Mutating a nanobody against a Caudoviricetes profilin

The target is profilin from unclassified Caudoviricetes, possibly a single domain of it: MGEDSQEVQSAVEGSKVKGLNTEVTDNLELFSKHFTMKERNGIIMITHNETGKVVKRAKSTTAIHEWVTRAIVVLKEHYV

The starting nanobody, numbered sequentially along its chain like the target: EVQLVESGGGLVQAGGSLRLSCVASGISIGGSQMAWYRQPPGNERDWVATILLSLTAYADSVKGRFTVSRDNAKNTLYLQMNSLEPEDTATYYCWDDDNDIWGQGTLVTVSS

This is the structural model for those sequences.
Amino acid sequence: MGEDSQEVQSAVEGSKVKGLNTEVTDNLELFSKHFTMKERNGIIMITHNETGKVVKRAKSTTAIHEWVTRAIVVLKEHYV
Amino acid sequence: EVQLVESGGGLVQAGGSLRLSCVASGISIGGSQMAWYRQPPGNERDWVATILLSLTAYADSVKGRFTVSRDNAKNTLYLQMNSLEPEDTATYYCWDDDNDIWGQGTLVTVSS
Repeated sequence: MGEDSQEVQSAVEGSKVKGLNTEVTDNLELFSKHFTMKERNGIIMITHNETGKVVKRAKSTTAIHEWVTRAIVVLKEHYV
Repeated sequence: EVQLVESGGGLVQAGGSLRLSCVASGISIGGSQMAWYRQPPGNERDWVATILLSLTAYADSVKGRFTVSRDNAKNTLYLQMNSLEPEDTATYYCWDDDNDIWGQGTLVTVSS
């Protein structure tokens, strides 16, 4: 609605970019409070900090990124 | 051997309730990121609900009607489905995201 206003169009786009970068940083900070990621011998492991349980192991960085993305969705429902 | 086995599907009238179970063996599910997905006839598999630790998230289409939970002592994930609609008709799958293991699925048919 106000997005098409000429006076703020550039500022709005800049804010969206900064807001996205801030959201990515906030998401990773939220994730790291609960999980730790380590790599050993090409295997990426995700450990739950409070219990010490390894909850994900994969060689695929795509699989790890997808797991982390889905975990952040759940975390944000409860902590953001 | 790691295995997930769903049960509890069947035929139910619209407005009814059903509880699905997913029993895990060979792994402990007590903190794992696990999810329910469903595949309506002739369609792609859709996300329904996720549980991670004690935290849950739901697809908008089921929010308020479905509840995912788990019983660590029984190593079982549940999906309580209330206020069922014909559009909920699908094969429901349990998925362990941590190990990338799927169950065989259990069919839910909701009649009008």

All structures and outcomes here were predicted by computation and assessed at the binding interface; none was measured.

S28Y/G31D/Q33Y/T50F, when placed in the starting design, shifted predicted binding unfavorably. In CDR1, D31 formed a salt bridge with the target's K53, while Y28 found no lasting partner. Y33 kept the glutamine's contacts with the target's W67 and R70, added V74 and hydrogen-bonded to the R70 backbone. In CDR2, F50 extended beyond the target's V74 to R70 and V73. These added contacts did not explain the loss, and the starting design remained the running best.

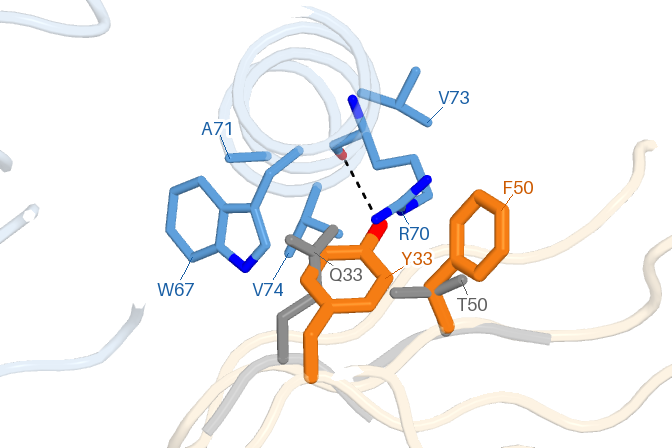
Q33Y and T50F beside target W67, R70, A71, V73 and V74, with old side chains gray, new ones orange and target residues blue. Here and below, any dashes link polar atoms that lie close in one sampled model; the description keeps to bonds found in a majority of the models.

Where A57D/D97T was made, modelled affinity fell sharply, and the variant could not be placed reliably on the target. A57 had rested against the target's V74, and D97 in CDR3 had formed a salt bridge with the target's R70. Putting a charge beside a valine and removing one from beside an arginine could each have been costly.

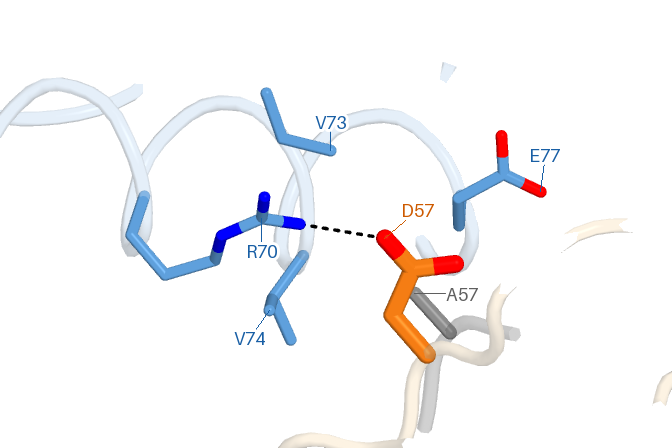
A57D with target R70, V73, V74 and E77.

Predicted affinity after S28Y/L52I/A57G/D98P was reduced. In CDR2, I52 still met the target's W67 and A71 but traded F35 for V74. G57, lacking alanine's methyl group, only grazed the target, and neither Y28 nor P98 held a contact. The binder's W95 lost touch with the target's R70, and D97 lost its salt bridge there, although W47 and T50 now met that arginine. No single mutation could be blamed.

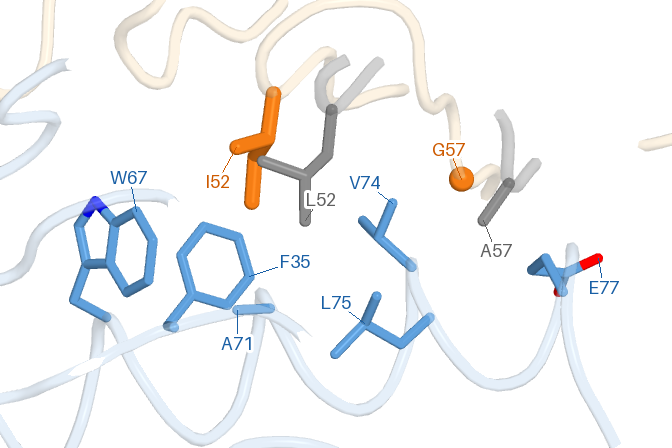
L52I and A57G with target F35, W67, A71, V74, L75 and E77.

A57W seemed to leave predicted affinity far lower, with no dependable model of the complex. The alanine had sat directly against V74 on the target's helix. A rigid indole ring probably could not be accommodated where a methyl group had been.

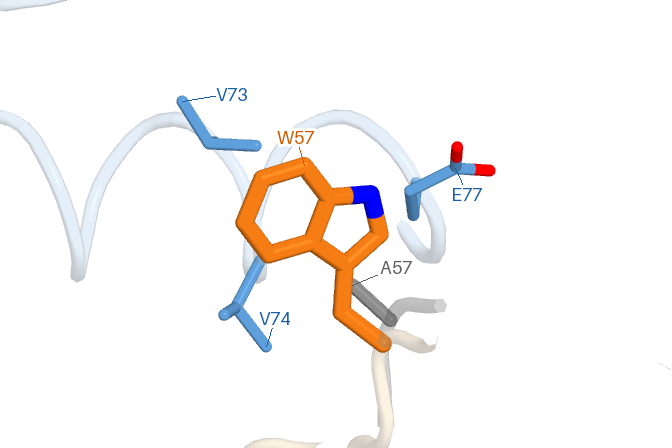
A57W with target V73, V74 and E77.

G31N, when placed in the running best, shifted predicted binding strongly for the better. Glycine had only brushed the target's K53 and V55. Asparagine lay against both and hydrogen-bonded to the backbone of V54, in a target loop. Loops often leave backbone groups available to a short amide side chain, and this bond plausibly anchored CDR1. The variant became the running best.

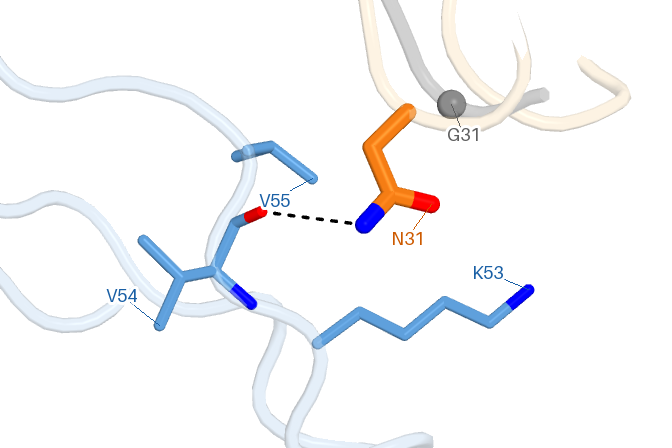
G31N with target K53, V54 and V55, the earlier binder laid onto the variant's pose.

With T50E/L53M/L55V/T56I, computed affinity dropped steeply and no trustworthy binding arrangement emerged. All four positions belonged to CDR2 and had engaged the target: T50 at V74, L53 at H48 and V55, and L55 and T56 at H78. A glutamate against the nonpolar V74 was one possible cause among several.

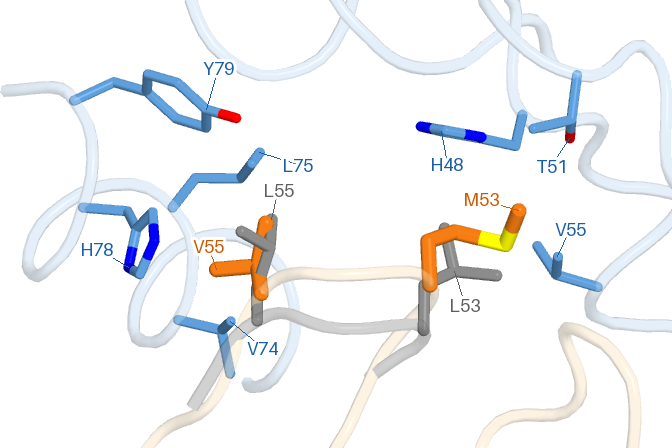
L53M and L55V with target H48, T51, V55, V74, L75, H78 and Y79.

Expected affinity after L55V/D97N was greatly reduced, and the variant's position on the target was uncertain. In the running best, D97 formed salt bridges with the target's K56 and R70, which asparagine, similar in shape but neutral, could not make. Valine also shortened the side chain that had leaned on the target's H78. Either change might have mattered.

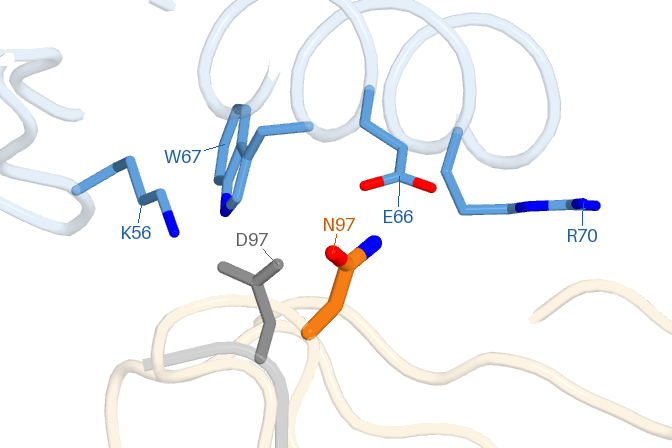
D97N with target K56, E66, W67 and R70.

It appeared that Q33L/T56S left predicted affinity higher. L33 gave up the glutamine's hydrogen bonds to the target's R70 and the W67 backbone but stayed against both residues. Leucine may have suited the tryptophan ring and the hydrocarbon stem of the arginine. S56 kept the backbone hydrogen bond to the target's H78, and the binder's A57 now reached the target's E77. Both mutations entered the running best, with their separate contributions unknown.

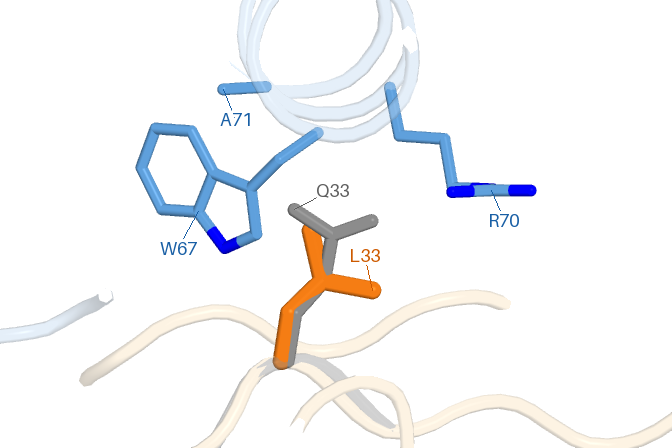
Q33L with target W67, R70 and A71.

Placing L33P/S56N/A57Y/D98E in the running best shifted modelled binding very unfavorably and left no credible complex. Proline replaced the leucine lying against the target's W67 and R70 and could have distorted the backbone. Tyrosine put a ring where A57 had fitted against the target's V73, V74 and E77, recalling A57W, though the other mutations clouded the comparison.

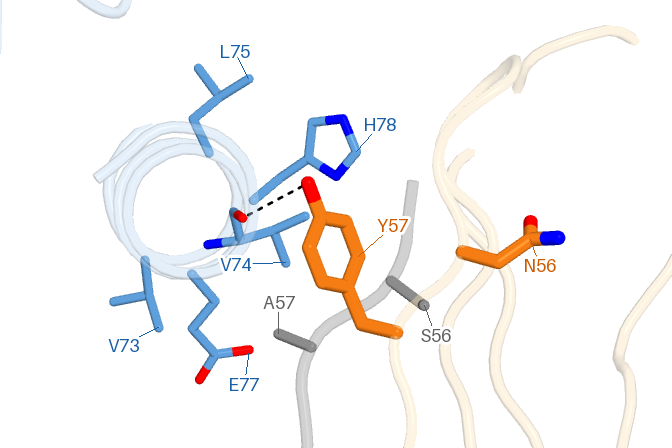
A57Y and S56N with target V73, V74, L75, E77 and H78.

Where L33G/L52W/L53V/D98E was made, predicted affinity plunged, and the binder found no well-defined position. Three contacting leucines changed at once. Glycine removed the side chain facing the target's W67 and R70, tryptophan added bulk near its F35, W67 and A71, and valine shortened the reach toward its H48 and V55. Both gaps and crowding were plausible.

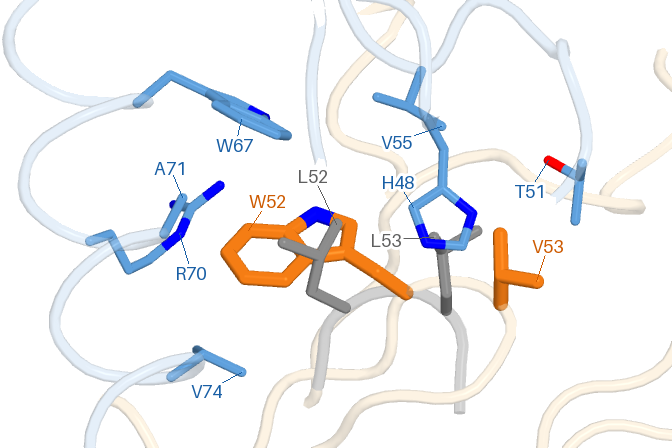
L52W and L53V with target H48, T51, V55, W67, R70, A71 and V74.

Computed affinity after L53D was reduced. Leucine had lain against H48 and V55 in the target's strands. Aspartate kept those neighbors and hydrogen-bonded to the target's H48 and T51. Elsewhere, the binder's L55 gained contacts and its D98 formed a salt bridge with the target's K56. The cost of stripping water from a carboxylate in a partly nonpolar site may have outweighed these gains.

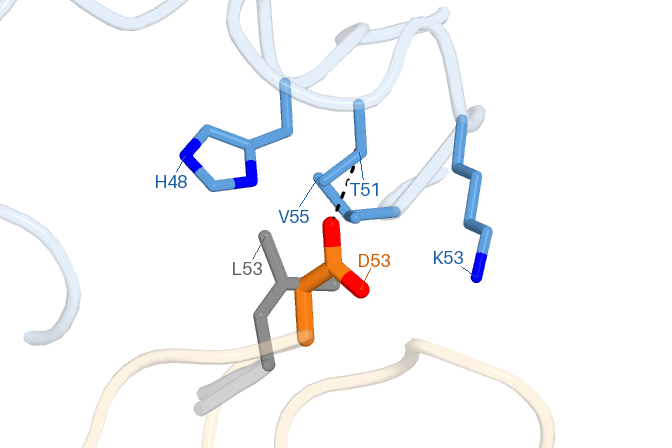
L53D with target H48, T51, K53 and V55.

L33T appeared to leave modelled affinity much lower. The shorter, more polar threonine lost the target's R70 and scarcely reached W67. The binder's N31 also lost its hydrogen bond to the target's V54 backbone, and new contacts from L52 and D97 did not compensate. This lone mutation suggested that L33 both covered the helix surface and helped position CDR1.

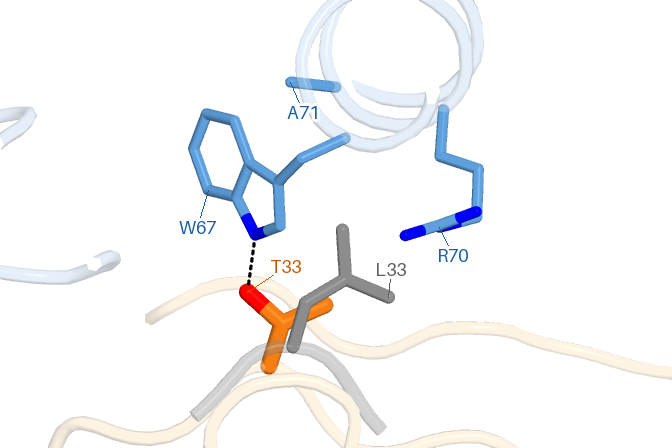
L33T with target W67, R70 and A71.

L33E/L52F/S56D/D98V, when introduced into the running best, moved predicted binding far in the unfavorable direction. E33 formed a salt bridge with the target's R70 but left W67. F52 kept the leucine's contacts and added the target's V74, D56 bonded further to its H78, and V98 held no contact. As with L33T, the bond from the binder's N31 to the target's V54 disappeared, so losing L33 was a reasonable but unproven cause.

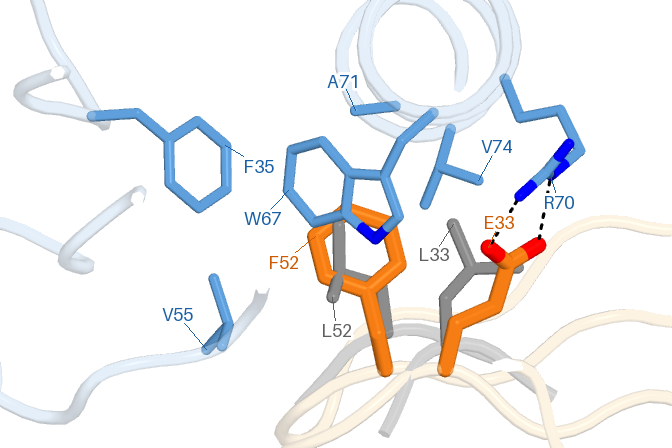
L52F and L33E with target F35, V55, W67, R70, A71 and V74.

With G30S, predicted affinity was roughly preserved. Neither glycine nor serine at this CDR1 position made a persistent contact with the target, so the added hydroxyl had little apparent role. The running best stayed as it was.

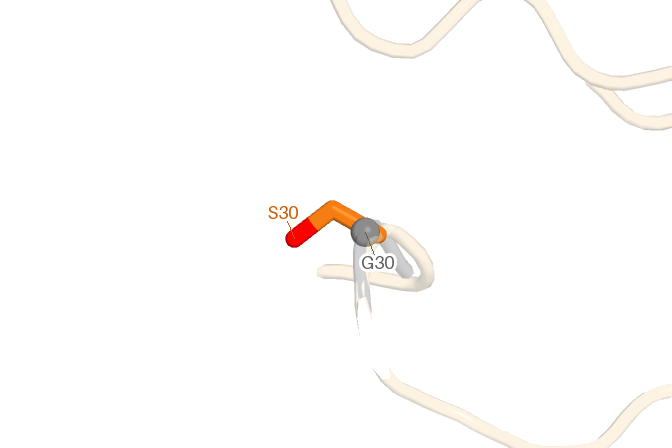
G30S, with no target residue near enough to be drawn.

Predicted affinity after G30S/S32D/L52I/D98S was improved. Of the new residues, only I52 consistently touched the target, keeping W67 and A71 and exchanging F35 for V74. The binder's D97 lost its salt bridge with the target's R70 but kept the one with K56. The contacts did not clearly explain the gain, especially as L52I had also appeared in an unfavorable variant. All four mutations were carried into the running best.

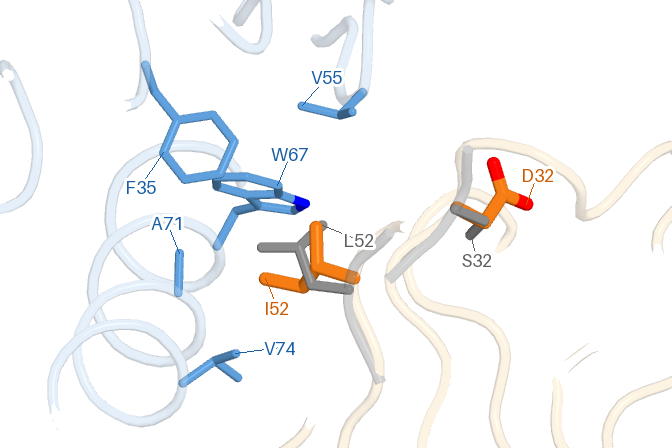
L52I and S32D with target F35, V55, W67, A71 and V74.

It seemed that D97T/S98N left computed affinity far lower. T97 touched the target's R70 but could not maintain the salt bridge with K56. N98, replacing an unengaged serine, hydrogen-bonded to the target's V55, K56 and W67. These neutral bonds apparently could not make up for the lost charge pair, although neither mutation was tested alone.

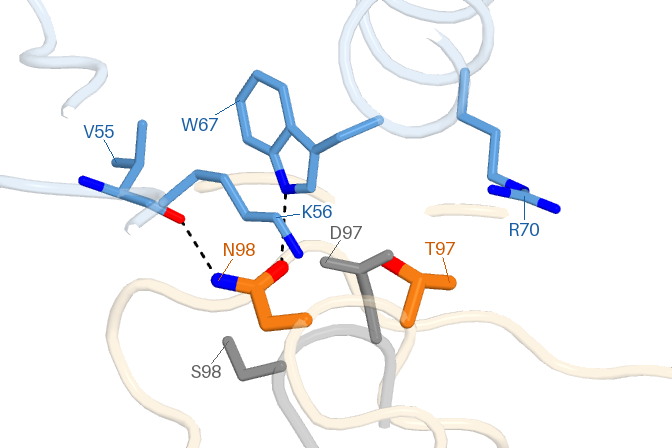
D97T and S98N with target V55, K56, W67 and R70.

N31W/S56T/A57R/W95D, when placed in the running best, shifted expected binding unfavorably. W31 touched the target's T51 but gave up K53 and the bond to V54, while T56 kept the backbone bond to H78. R57 retained alanine's contacts and formed a salt bridge with the target's E77, so a long, flexible side chain could be modelled there. D95 replaced tryptophan's contact with the target's R70 by a salt bridge. Losing N31 or W95 may have cost more than the charge pairs returned.

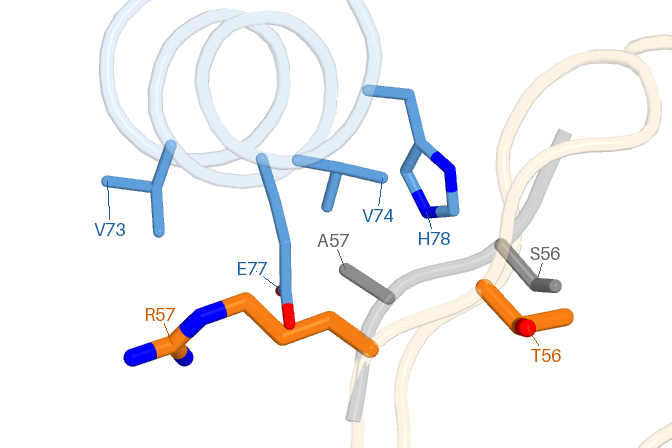
A57R and S56T with target V73, V74, E77 and H78.

Where N31Y/I52H/L53W/S98N was made, modelled affinity fell heavily, and no convincing complex was obtained. Tyrosine removed the amide that had bonded to the target's V54. Histidine put a polar ring where isoleucine had met the target's W67, A71 and V74, and tryptophan enlarged the residue facing its H48 and V55. Any of these could have disturbed the fit.

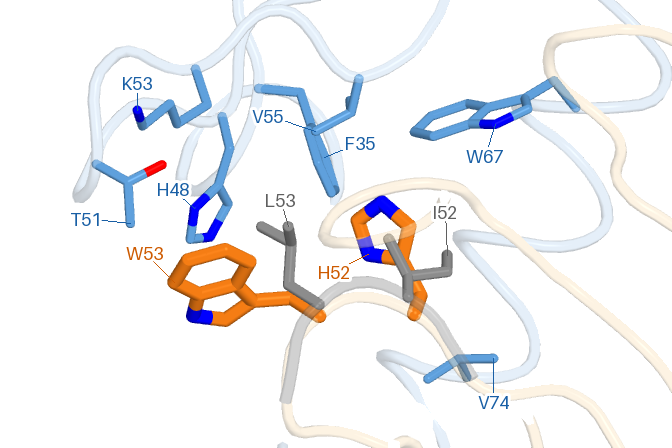
I52H and L53W with target F35, H48, T51, K53, V55, W67 and V74.

Predicted affinity after L55T/D97R was greatly reduced, with the binding geometry left unresolved. Arginine reversed the charge that had paired with the target's K56 and probably faced repulsion from both K56 and R70. Threonine replaced the leucine against the target's H78 with something shorter and more polar, so the causes could not be separated.

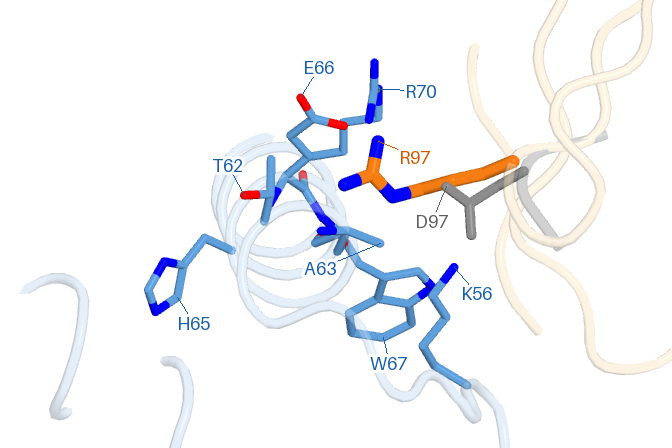
D97R with target K56, T62, A63, H65, E66, W67 and R70, the variant laid onto the earlier design's pose.

The best design overall carried G30S/G31N/S32D/Q33L/L52I/T56S/D98S. It had a confidently modelled interface and was predicted to bind far better than the starting nanobody.

Its sequence was: EVQLVESGGGLVQAGGSLRLSCVASGISISNDLMAWYRQPPGNERDWVATIILSLSAYADSVKGRFTVSRDNAKNTLYLQMNSLEPEDTATYYCWDDSNDIWGQGTLVTVSS

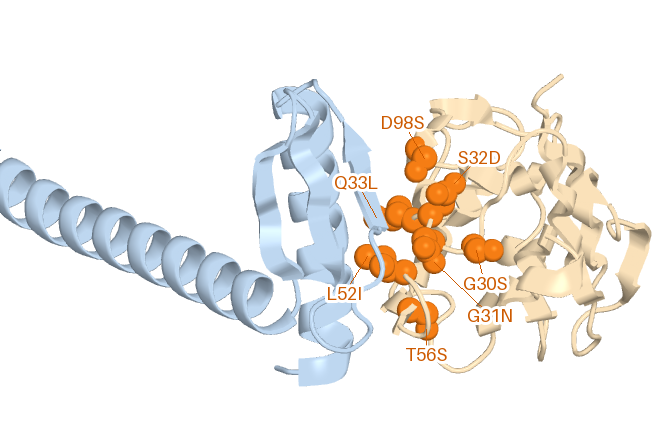
The whole final complex, with the target pale blue, the binder pale orange and side chains that differ from the start as orange spheres.

Taken together, the predictions favored nonpolar side chains of moderate size against the target's helix: leucine at binder position 33 for W67 and R70, and isoleucine or leucine at 52 for W67 and A71. Alanine at 57 suited the target's V73, V74 and E77, and leucine at 53 suited its H48 and V55. The binder's T50, L55 and W95 stayed against the target's V74, H78 and R70, respectively, though none was tested alone.

Among polar contacts, the predictions most clearly favored asparagine at binder position 31, bonded to the target's V54 backbone. They also supported aspartate at 97, paired with the target's K56: every variant that replaced it fared far worse, although each carried a second mutation. Binder position 56 held the target's H78 through a backbone bond that survived several side-chain changes, and the framework's K63 paired with the target's E77.

The predictions argued against threonine at binder position 33, aspartate at 53 and tryptophan at 57, and less directly against shortening L55 or removing the negative charge at 97. They favored preserving the nonpolar fit and the bonds from N31 and D97 over adding hydrogen bonds or salt bridges at their expense.